The target is a nucleotidyltransferase from Thermofilum, or possibly one domain of it: MEWVDQRTLKTSKRLNELDKLLLRFVRILEKYFEYVVTSGYVAILFGRARATEDIDILVKDVDEEKFEEFWKEVTKHFWCLNAETPDVALKLLREDSIRFAMKGEIIPNIELKTCRNVVDFLTISERIKVVFKNNQYIFIPPLEMQIVYKEEVLKSEKDLEDALHLREVFKEKIDEKKLEEYRKAVKSG

The starting design is a 67-residue minibinder: QDEDEDERIRRLRRFERILERRLRQLERRMRSTDDREERRVLRLRIDGLRRLLRQVRRARAAFRRAQ

A model of the two together, with the target as the first chain:
Amino acid sequence: MEWVDQRTLKTSKRLNELDKLLLRFVRILEKYFEYVVTSGYVAILFGRARATEDIDILVKDVDEEKFEEFWKEVTKHFWCLNAETPDVALKLLREDSIRFAMKGEIIPNIELKTCRNVVDFLTISERIKVVFKNNQYIFIPPLEMQIVYKEEVLKSEKDLEDALHLREVFKEKIDEKKLEEYRKAVKSG
Amino acid sequence: QDEDEDERIRRLRRFERILERRLRQLERRMRSTDDREERRVLRLRIDGLRRLLRQVRRARAAFRRAQ
Repeated sequence: MEWVDQRTLKTSKRLNELDKLLLRFVRILEKYFEYVVTSGYVAILFGRARATEDIDILVKDVDEEKFEEFWKEVTKHFWCLNAETPDVALKLLREDSIRFAMKGEIIPNIELKTCRNVVDFLTISERIKVVFKNNQYIFIPPLEMQIVYKEEVLKSEKDLEDALHLREVFKEKIDEKKLEEYRKAVKSG
Repeated sequence: QDEDEDERIRRLRRFERILERRLRQLERRMRSTDDREERRVLRLRIDGLRRLLRQVRRARAAFRRAQ
């Protein structure tokens, strides 16, 4: 795994079925919204040996018209597990979350949430790109934000282990100034 | 193959338990709040979780019948 530029990371990871599901989903999603993939999927992407059913995606600037267009396209191959219509789904997305799976499936599924605070907006604005061997890509939070969020907000045993793993794998690249900046933002938000 | 099915069933059970815990938390909040707007939002979230739970339970039942 290597940095191509300050905000682009290249991986040699072989695509598994979960990766392929995610890539198919975000190719649709990115036509409409800026996003980042968060949570346990990102830690596993960087070599954590644990299973996850958790793919979480954070989006911003979700307006009704764009969401209706997204819904028409995404529901050709996916279905929303917790809402039957785009108007109910948009309300849930703004207040909680919505989940999508491939038609005929329940798991794995992708949880979609909107930005709700300054930390969420900062995370998307400073997102980094991860490029796979086949040139497909996803966006993830800055490494420093992932570490801080796991250490200061989530704090579960898995989250603390994920943070330690990120610190070890990327120790030469972690920017201490960014860690402190993000820690302040997380604590004040 | 049978091990893959067993693993899928275990994942569905784990997901079900997570959803059940979240649903109980929301239901407790619903009973403890008088705020009309909060109650409206909680109703929407609870209905969504109940829909999810029905789908998970249906999927588990289908796996049991296929065995």

Two binder helices cover the site. Helix 1 faces target Glu53, Arg99 and the loop holding Glu105, Ile106 and Ile107. Helix 2 follows the target's Trp79 to Glu84 stretch and its surface from Lys91 to Asp96. All structures and changes in binding here are predicted by computer, not measured at the bench. Each candidate carries swaps in the binder and is compared with the working design, the best so far.

We begin with R8E in helix 1. Binder Arg8 forms a salt bridge with target Glu105 and both touches Ile107 and hydrogen-bonds to its backbone. The modelled interaction gets much weaker, with no reliable placement of the binder. Glutamate cannot donate that hydrogen bond and is probably repelled by target Glu105.

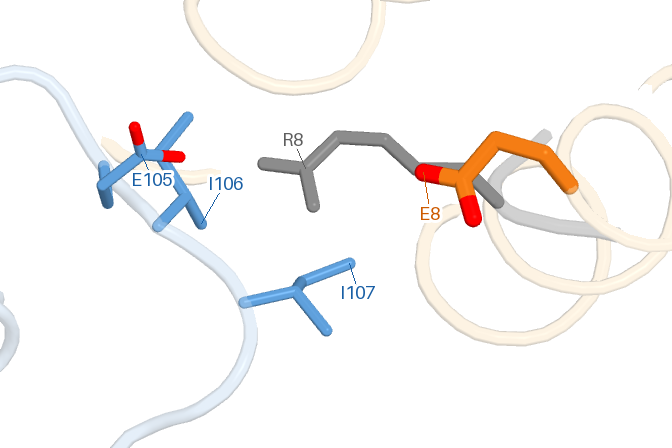
R8E beside target Glu105, Ile106 and Ile107, with the old side chain gray, the new one orange and target residues blue. Only one of the repeated predictions is pictured each time, with dashes for its possible hydrogen bonds; the description keeps to bonds found in a majority of the models.

The next candidate combines L12F, F15N and R51P. In helix 1, Leu12 rests on target Ile106 and Ile107, and Phe15 on target Arg99. In helix 2, Arg51 lies along target Leu81 to Glu84, pairing with Glu84 and hydrogen-bonding to the Cys80 and Leu81 backbone. These swaps greatly weaken the modelled interaction and leave the pose uncertain. Proline may disrupt the helix, though either other swap could also spoil the packing.

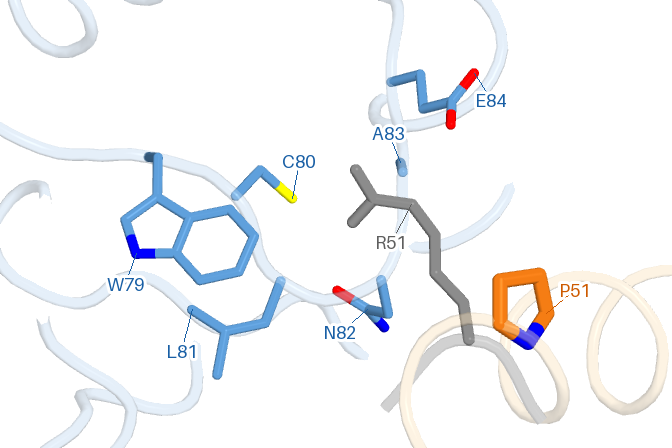
R51P, overlaid on the earlier pose, with target Trp79 to Glu84.

R14K, R22L and L44F come together. Binder Arg14 pairs with target Glu53, Arg22 pairs with target Glu111 near the like-charged Arg99, and Leu44 in helix 2 sits against target Lys91 and Leu92. Again the modelled interaction is far weaker. No dependable pose emerges, so lost charge pairing and an oversized ring at 44 both remain suspects.

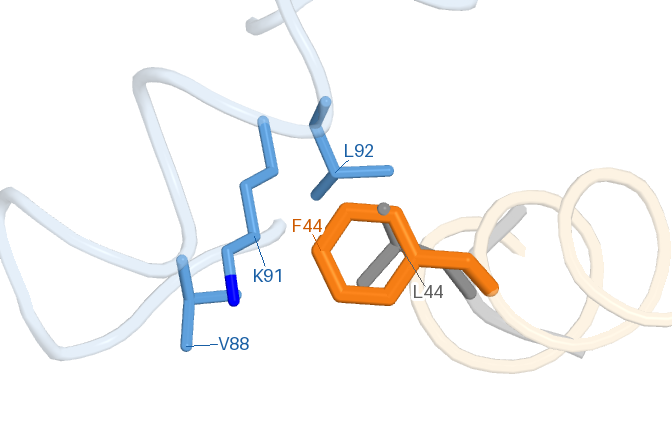
L44F with target Val88, Lys91 and Leu92.

Now take L12Y, R45E and L52F. Binder Leu12 covers the target's two isoleucines, while in helix 2 Arg45 pairs with target Asp96 and Leu52 contacts target Leu81, Asn82 and Arg99. The modelled interaction weakens sharply, and the binder has no settled position. Glutamate facing target Asp96 is a plausible cause, as is crowding by either ring.

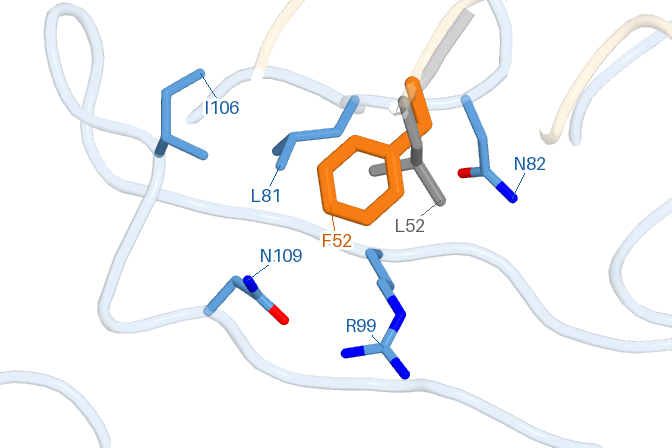
L52F, overlaid on the earlier pose, with target Leu81, Asn82, Arg99, Ile106 and Asn109.

Another candidate carries R11F, R14F and A59I. Both binder arginines form salt bridges with target Glu53, and Arg11 also touches target Ile107. Ala59, in helix 2, only grazes target Ile106. The modelled interaction gets weaker, without a trustworthy pose. Removing both polar partners of target Glu53 may be the cost.

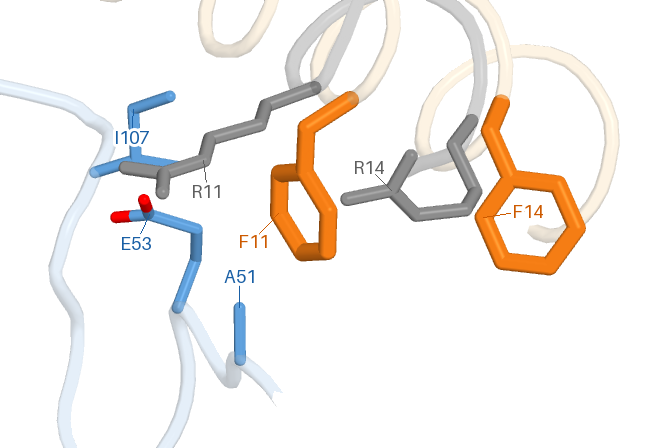
R11F and R14F with target Ala51, Glu53 and Ile107.

F15W, R51Q and L52M alter the binder's ring on target Arg99 and its two residues on target Leu81 and Asn82. The modelled interaction is about unchanged, so the starting design stays. Trp15 touches target Arg99 and Ile107, and Met52 keeps target Leu81 and Asn82. Gln51 retains the target's Asn82 and its Leu81 backbone bond but loses the Glu84 salt bridge, which therefore seems dispensable in this combination.

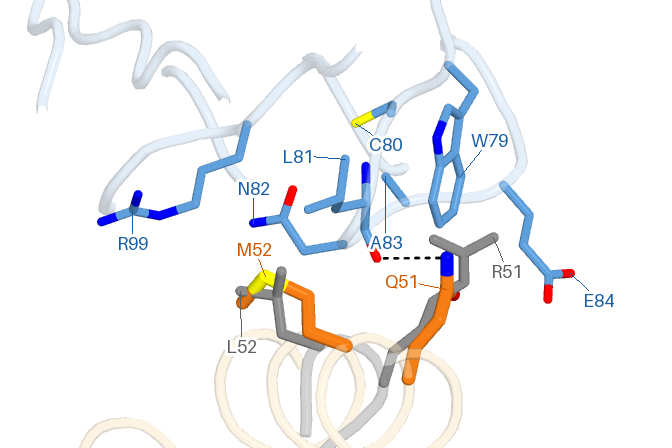
R51Q and L52M with target Trp79 to Glu84 and Arg99.

Consider R11Q, R45K and L49T. Binder Arg11 and Arg45 pair with target Glu53 and Asp96 respectively, while Leu49 in helix 2 has no steady target contact. The modelled interaction gets stronger, and this becomes the working design. Gln11 hydrogen-bonds to target Glu53 and still touches Ile107, Lys45 rests on target Asp96 without a salt bridge, and Thr49 makes no steady contact. Elsewhere, binder Glu7 comes near target Glu53, a like charge, and Arg51 loses its bond to the target Leu81 backbone. These contacts do not readily explain the gain.

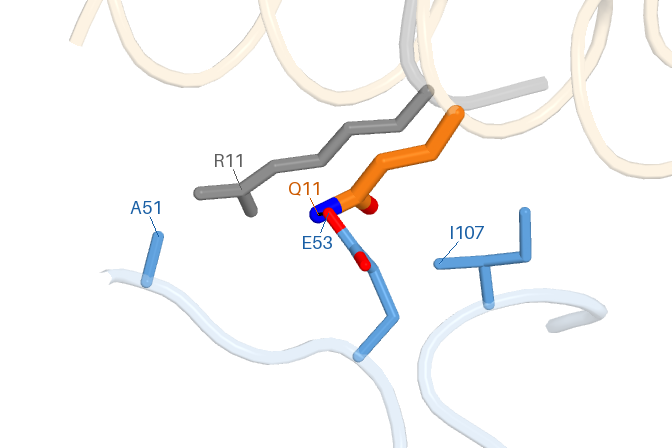
R11Q with target Ala51, Glu53 and Ile107.

On that background come R8I, Q11Y and L44I. Binder Arg8 bonds to target Glu105 and Ile107, Gln11 bonds to target Glu53, and Leu44 lies on target Lys91 and Leu92. The modelled interaction holds roughly level, and the swaps are not kept. Ile8 touches target Ile107, Tyr11 lies on target Glu53 and Ile107 and hydrogen-bonds to Asp54, and Ile44 keeps leucine's partners. Binder Ala59 gains target Ile106, but Leu12 loses both isoleucines and Phe15 loses Ile107. Gains and losses may cancel, and position 8 appears able to do without a positive charge.

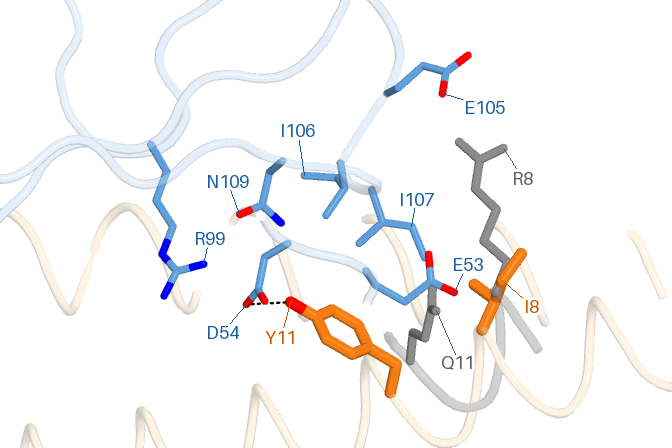
Q11Y and R8I with target Glu53, Asp54, Arg99, Glu105 to Ile107 and Asn109.

L44Y, R51K and L52A all fall in helix 2. Leu44 contacts target Lys91 and Leu92, Arg51 spans target Asn82 to Glu84, and Leu52 touches target Leu81. A much weaker modelled interaction follows, with no convincing pose. Tyrosine may be too bulky at 44, and alanine too small to cover the target leucine.

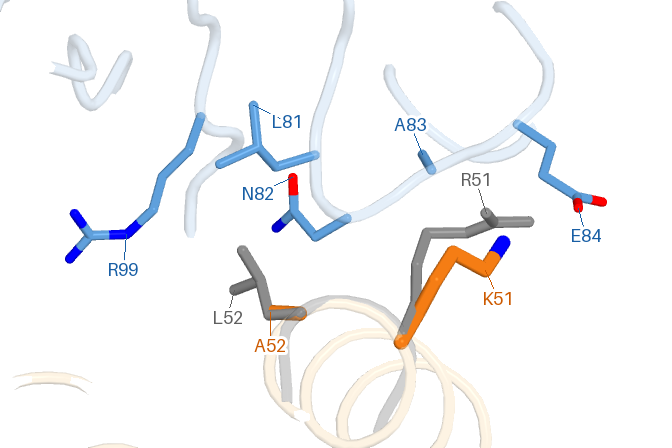
R51K and L52A, overlaid on the earlier pose, with target Leu81 to Glu84 and Arg99.

With Q11M, F15Q and L52T, the binder residues replaced are the glutamine bonded to target Glu53, the ring now on target Arg99, Ile106 and Ile107, and the leucine on target Leu81. The modelled interaction becomes far weaker and the placement unreliable. Polar side chains at 15 and 52 probably suit these largely greasy contacts poorly, and methionine gives up the hydrogen bond.

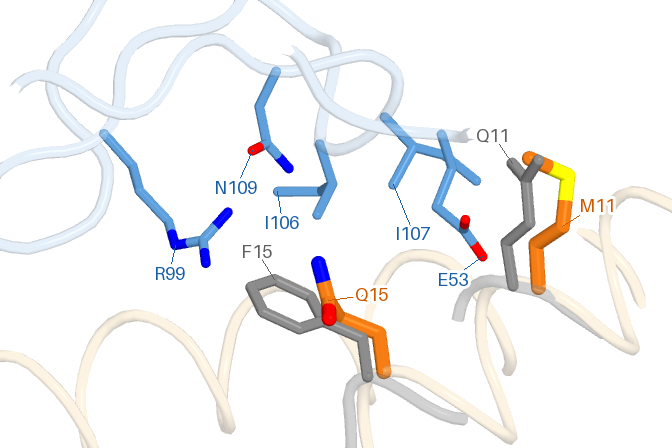
F15Q and Q11M with target Glu53, Arg99, Ile106, Ile107 and Asn109.

Next are L44K, K45R and A59E, at binder residues that touch target Lys91 and Leu92, rest on Asp96, and graze Ile106, respectively. The modelled interaction weakens greatly, and no clear pose survives. Since arginine at 45 was present in the starting design, likelier causes are lysine facing target Lys91 or glutamate near the target's acidic loop.

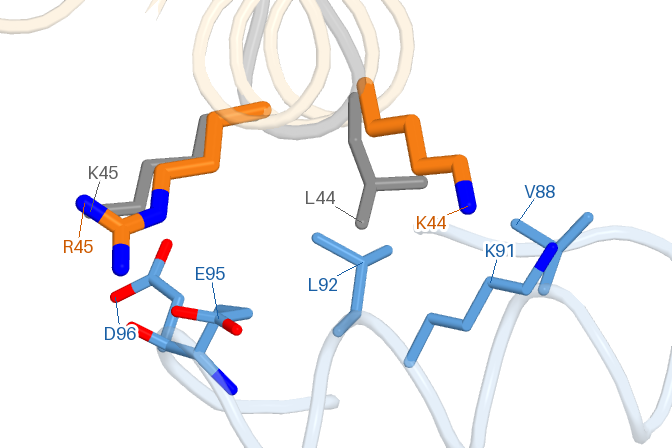
K45R and L44K, overlaid on the earlier pose, with target Val88, Lys91, Leu92, Glu95 and Asp96.

Q55N shortens a helix 2 side chain that lies on target Trp79. This strengthens the modelled interaction, and the swap joins the working design. Asn55 keeps the tryptophan contact and adds a hydrogen bond to the target Leu81 backbone. The gain belongs to this swap alone, probably because the shorter side chain positions its amide for that bond.

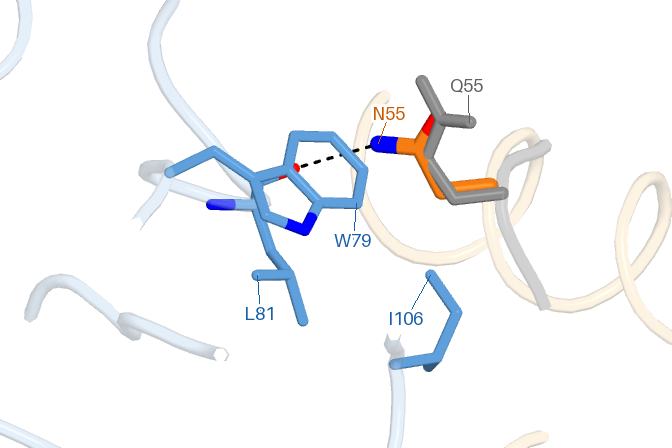
Q55N with target Trp79, Leu81 and Ile106.

V41G, L52F and N55T change helix 2 where Val41 touches target Glu95, Leu52 touches target Leu81 and Arg99, and Asn55 meets target Trp79 and Leu81. Here the modelled interaction is much weaker. Gly41 scarcely reaches target Glu95, and Thr55 keeps Trp79 but loses the backbone bond. Phe52 and Thr55 both reach target Ile106, while binder Phe15 loses Ile106 and Arg99. The new ring may displace Phe15, and glycine may loosen the helix.

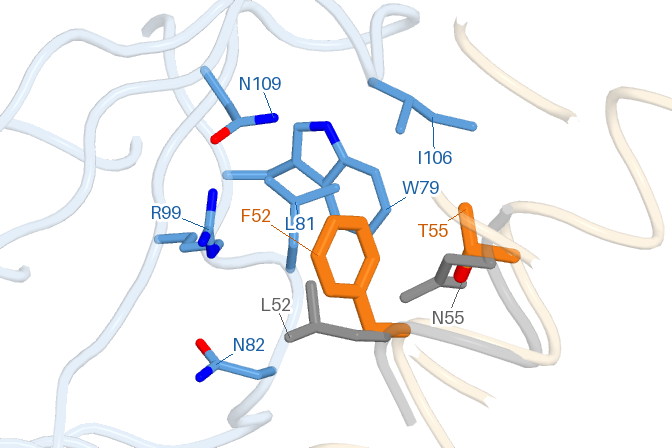
L52F and N55T with target Trp79, Leu81, Asn82, Arg99, Ile106 and Asn109.

Then come R40H, L44M and K45N. Binder Arg40, in helix 2, pairs with target Glu95, Leu44 covers target Lys91, Leu92 and Glu95, and Lys45 lies on target Asp96. The result is a far weaker modelled interaction. His40 hydrogen-bonds to target Lys91 instead, Met44 trades target Glu95 for Val88, and Asn45 only brushes target Leu92 and Asp96. Withdrawing positive side chains from this acidic patch is a likely reason.

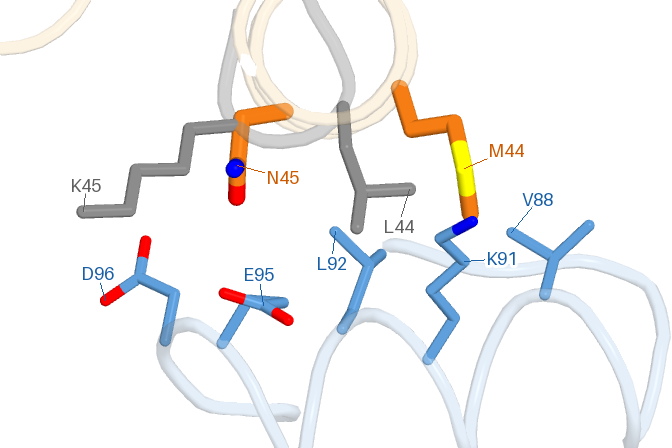
L44M and K45N with target Val88, Lys91, Leu92, Glu95 and Asp96.

A further candidate has E7D, G48R and R51K. Binder Glu7 sits near target Glu53, Gly48 in helix 2 skims target Asn82 and Leu92, and Arg51 pairs with target Glu84. The modelled interaction is greatly weakened, leaving the pose in doubt. Arginine may not fit where glycine allows a close approach, though lysine at 51 has now featured in two large losses.

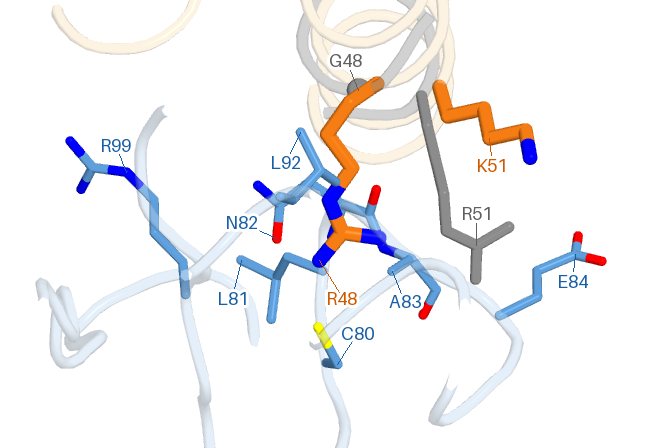
R51K and G48R, overlaid on the earlier pose, with target Cys80 to Glu84, Leu92 and Arg99.

Now consider E5I, R51Y and A59K. Binder Glu5, in helix 1, has no steady target contact, Arg51 lies on target Asn82 to Glu84 with its salt bridge, and Ala59 grazes target Ile106. The modelled interaction grows stronger, and all three swaps are kept. Tyr51 loses the salt bridge but covers target Leu81 through Glu84. Lys59 rests on target Ile106 and hydrogen-bonds to the Gly104 backbone, while Ile5 makes no steady contact. The broad ring and the lysine's reach may both help, but neither is tested alone.

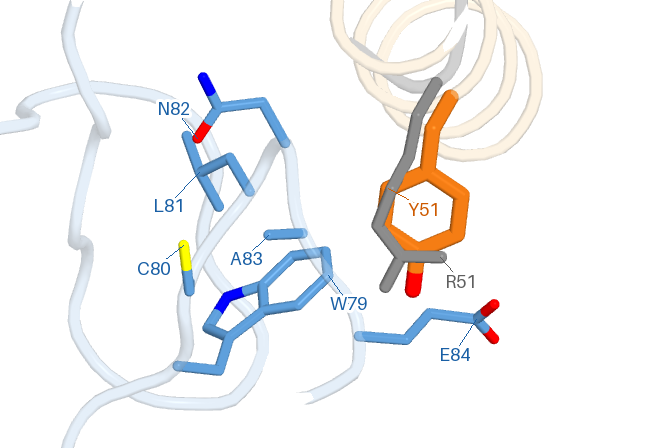
R51Y with target Trp79 to Glu84.

This last candidate is the best overall. It carries E5I, R11Q, R45K, L49T, R51Y, Q55N and A59K, and its modelled interaction is confidently placed and far stronger than at the start. Its sequence is: QDEDIDERIRQLRRFERILERRLRQLERRMRSTDDREERRVLRLKIDGTRYLLRNVRRKRAAFRRAQ

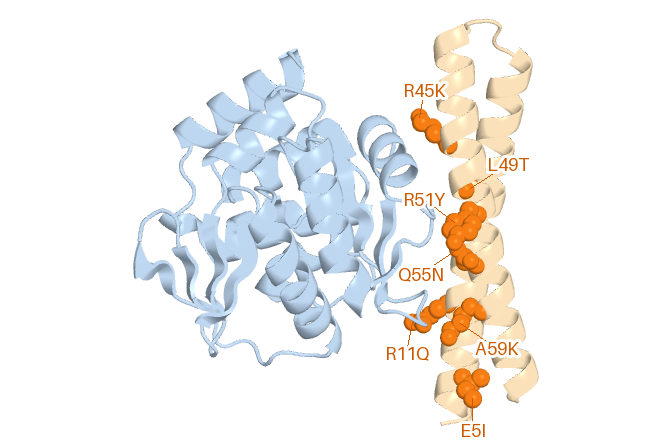
The final complex, with the target pale blue, the binder pale orange and side chains that differ from the start as orange spheres.

On helix 1, the predictions favor leucine at 12 and an aromatic ring at 15 against the target's Ile106, Ile107 and Arg99, with glutamine at 11 and arginine at 8 beside Ile107. On helix 2, they favor Arg40 and Lys45 facing target Glu95 and Asp96, moderate aliphatic side chains at 44 and 52, and Tyr51 across the target's Leu81 to Glu84 loop. Asn55 and Lys59 supply hydrogen bonds to the target backbone, with Asn55 the only gain isolated by a single swap.

The clearest thing to avoid is glutamate at binder position 8. On evidence from combined swaps, the predictions also disfavor rings at 12, 44 and 52, polar residues at 15, small ones at 52, acids at 45 and 59, a large side chain at 48, and proline or lysine at 51.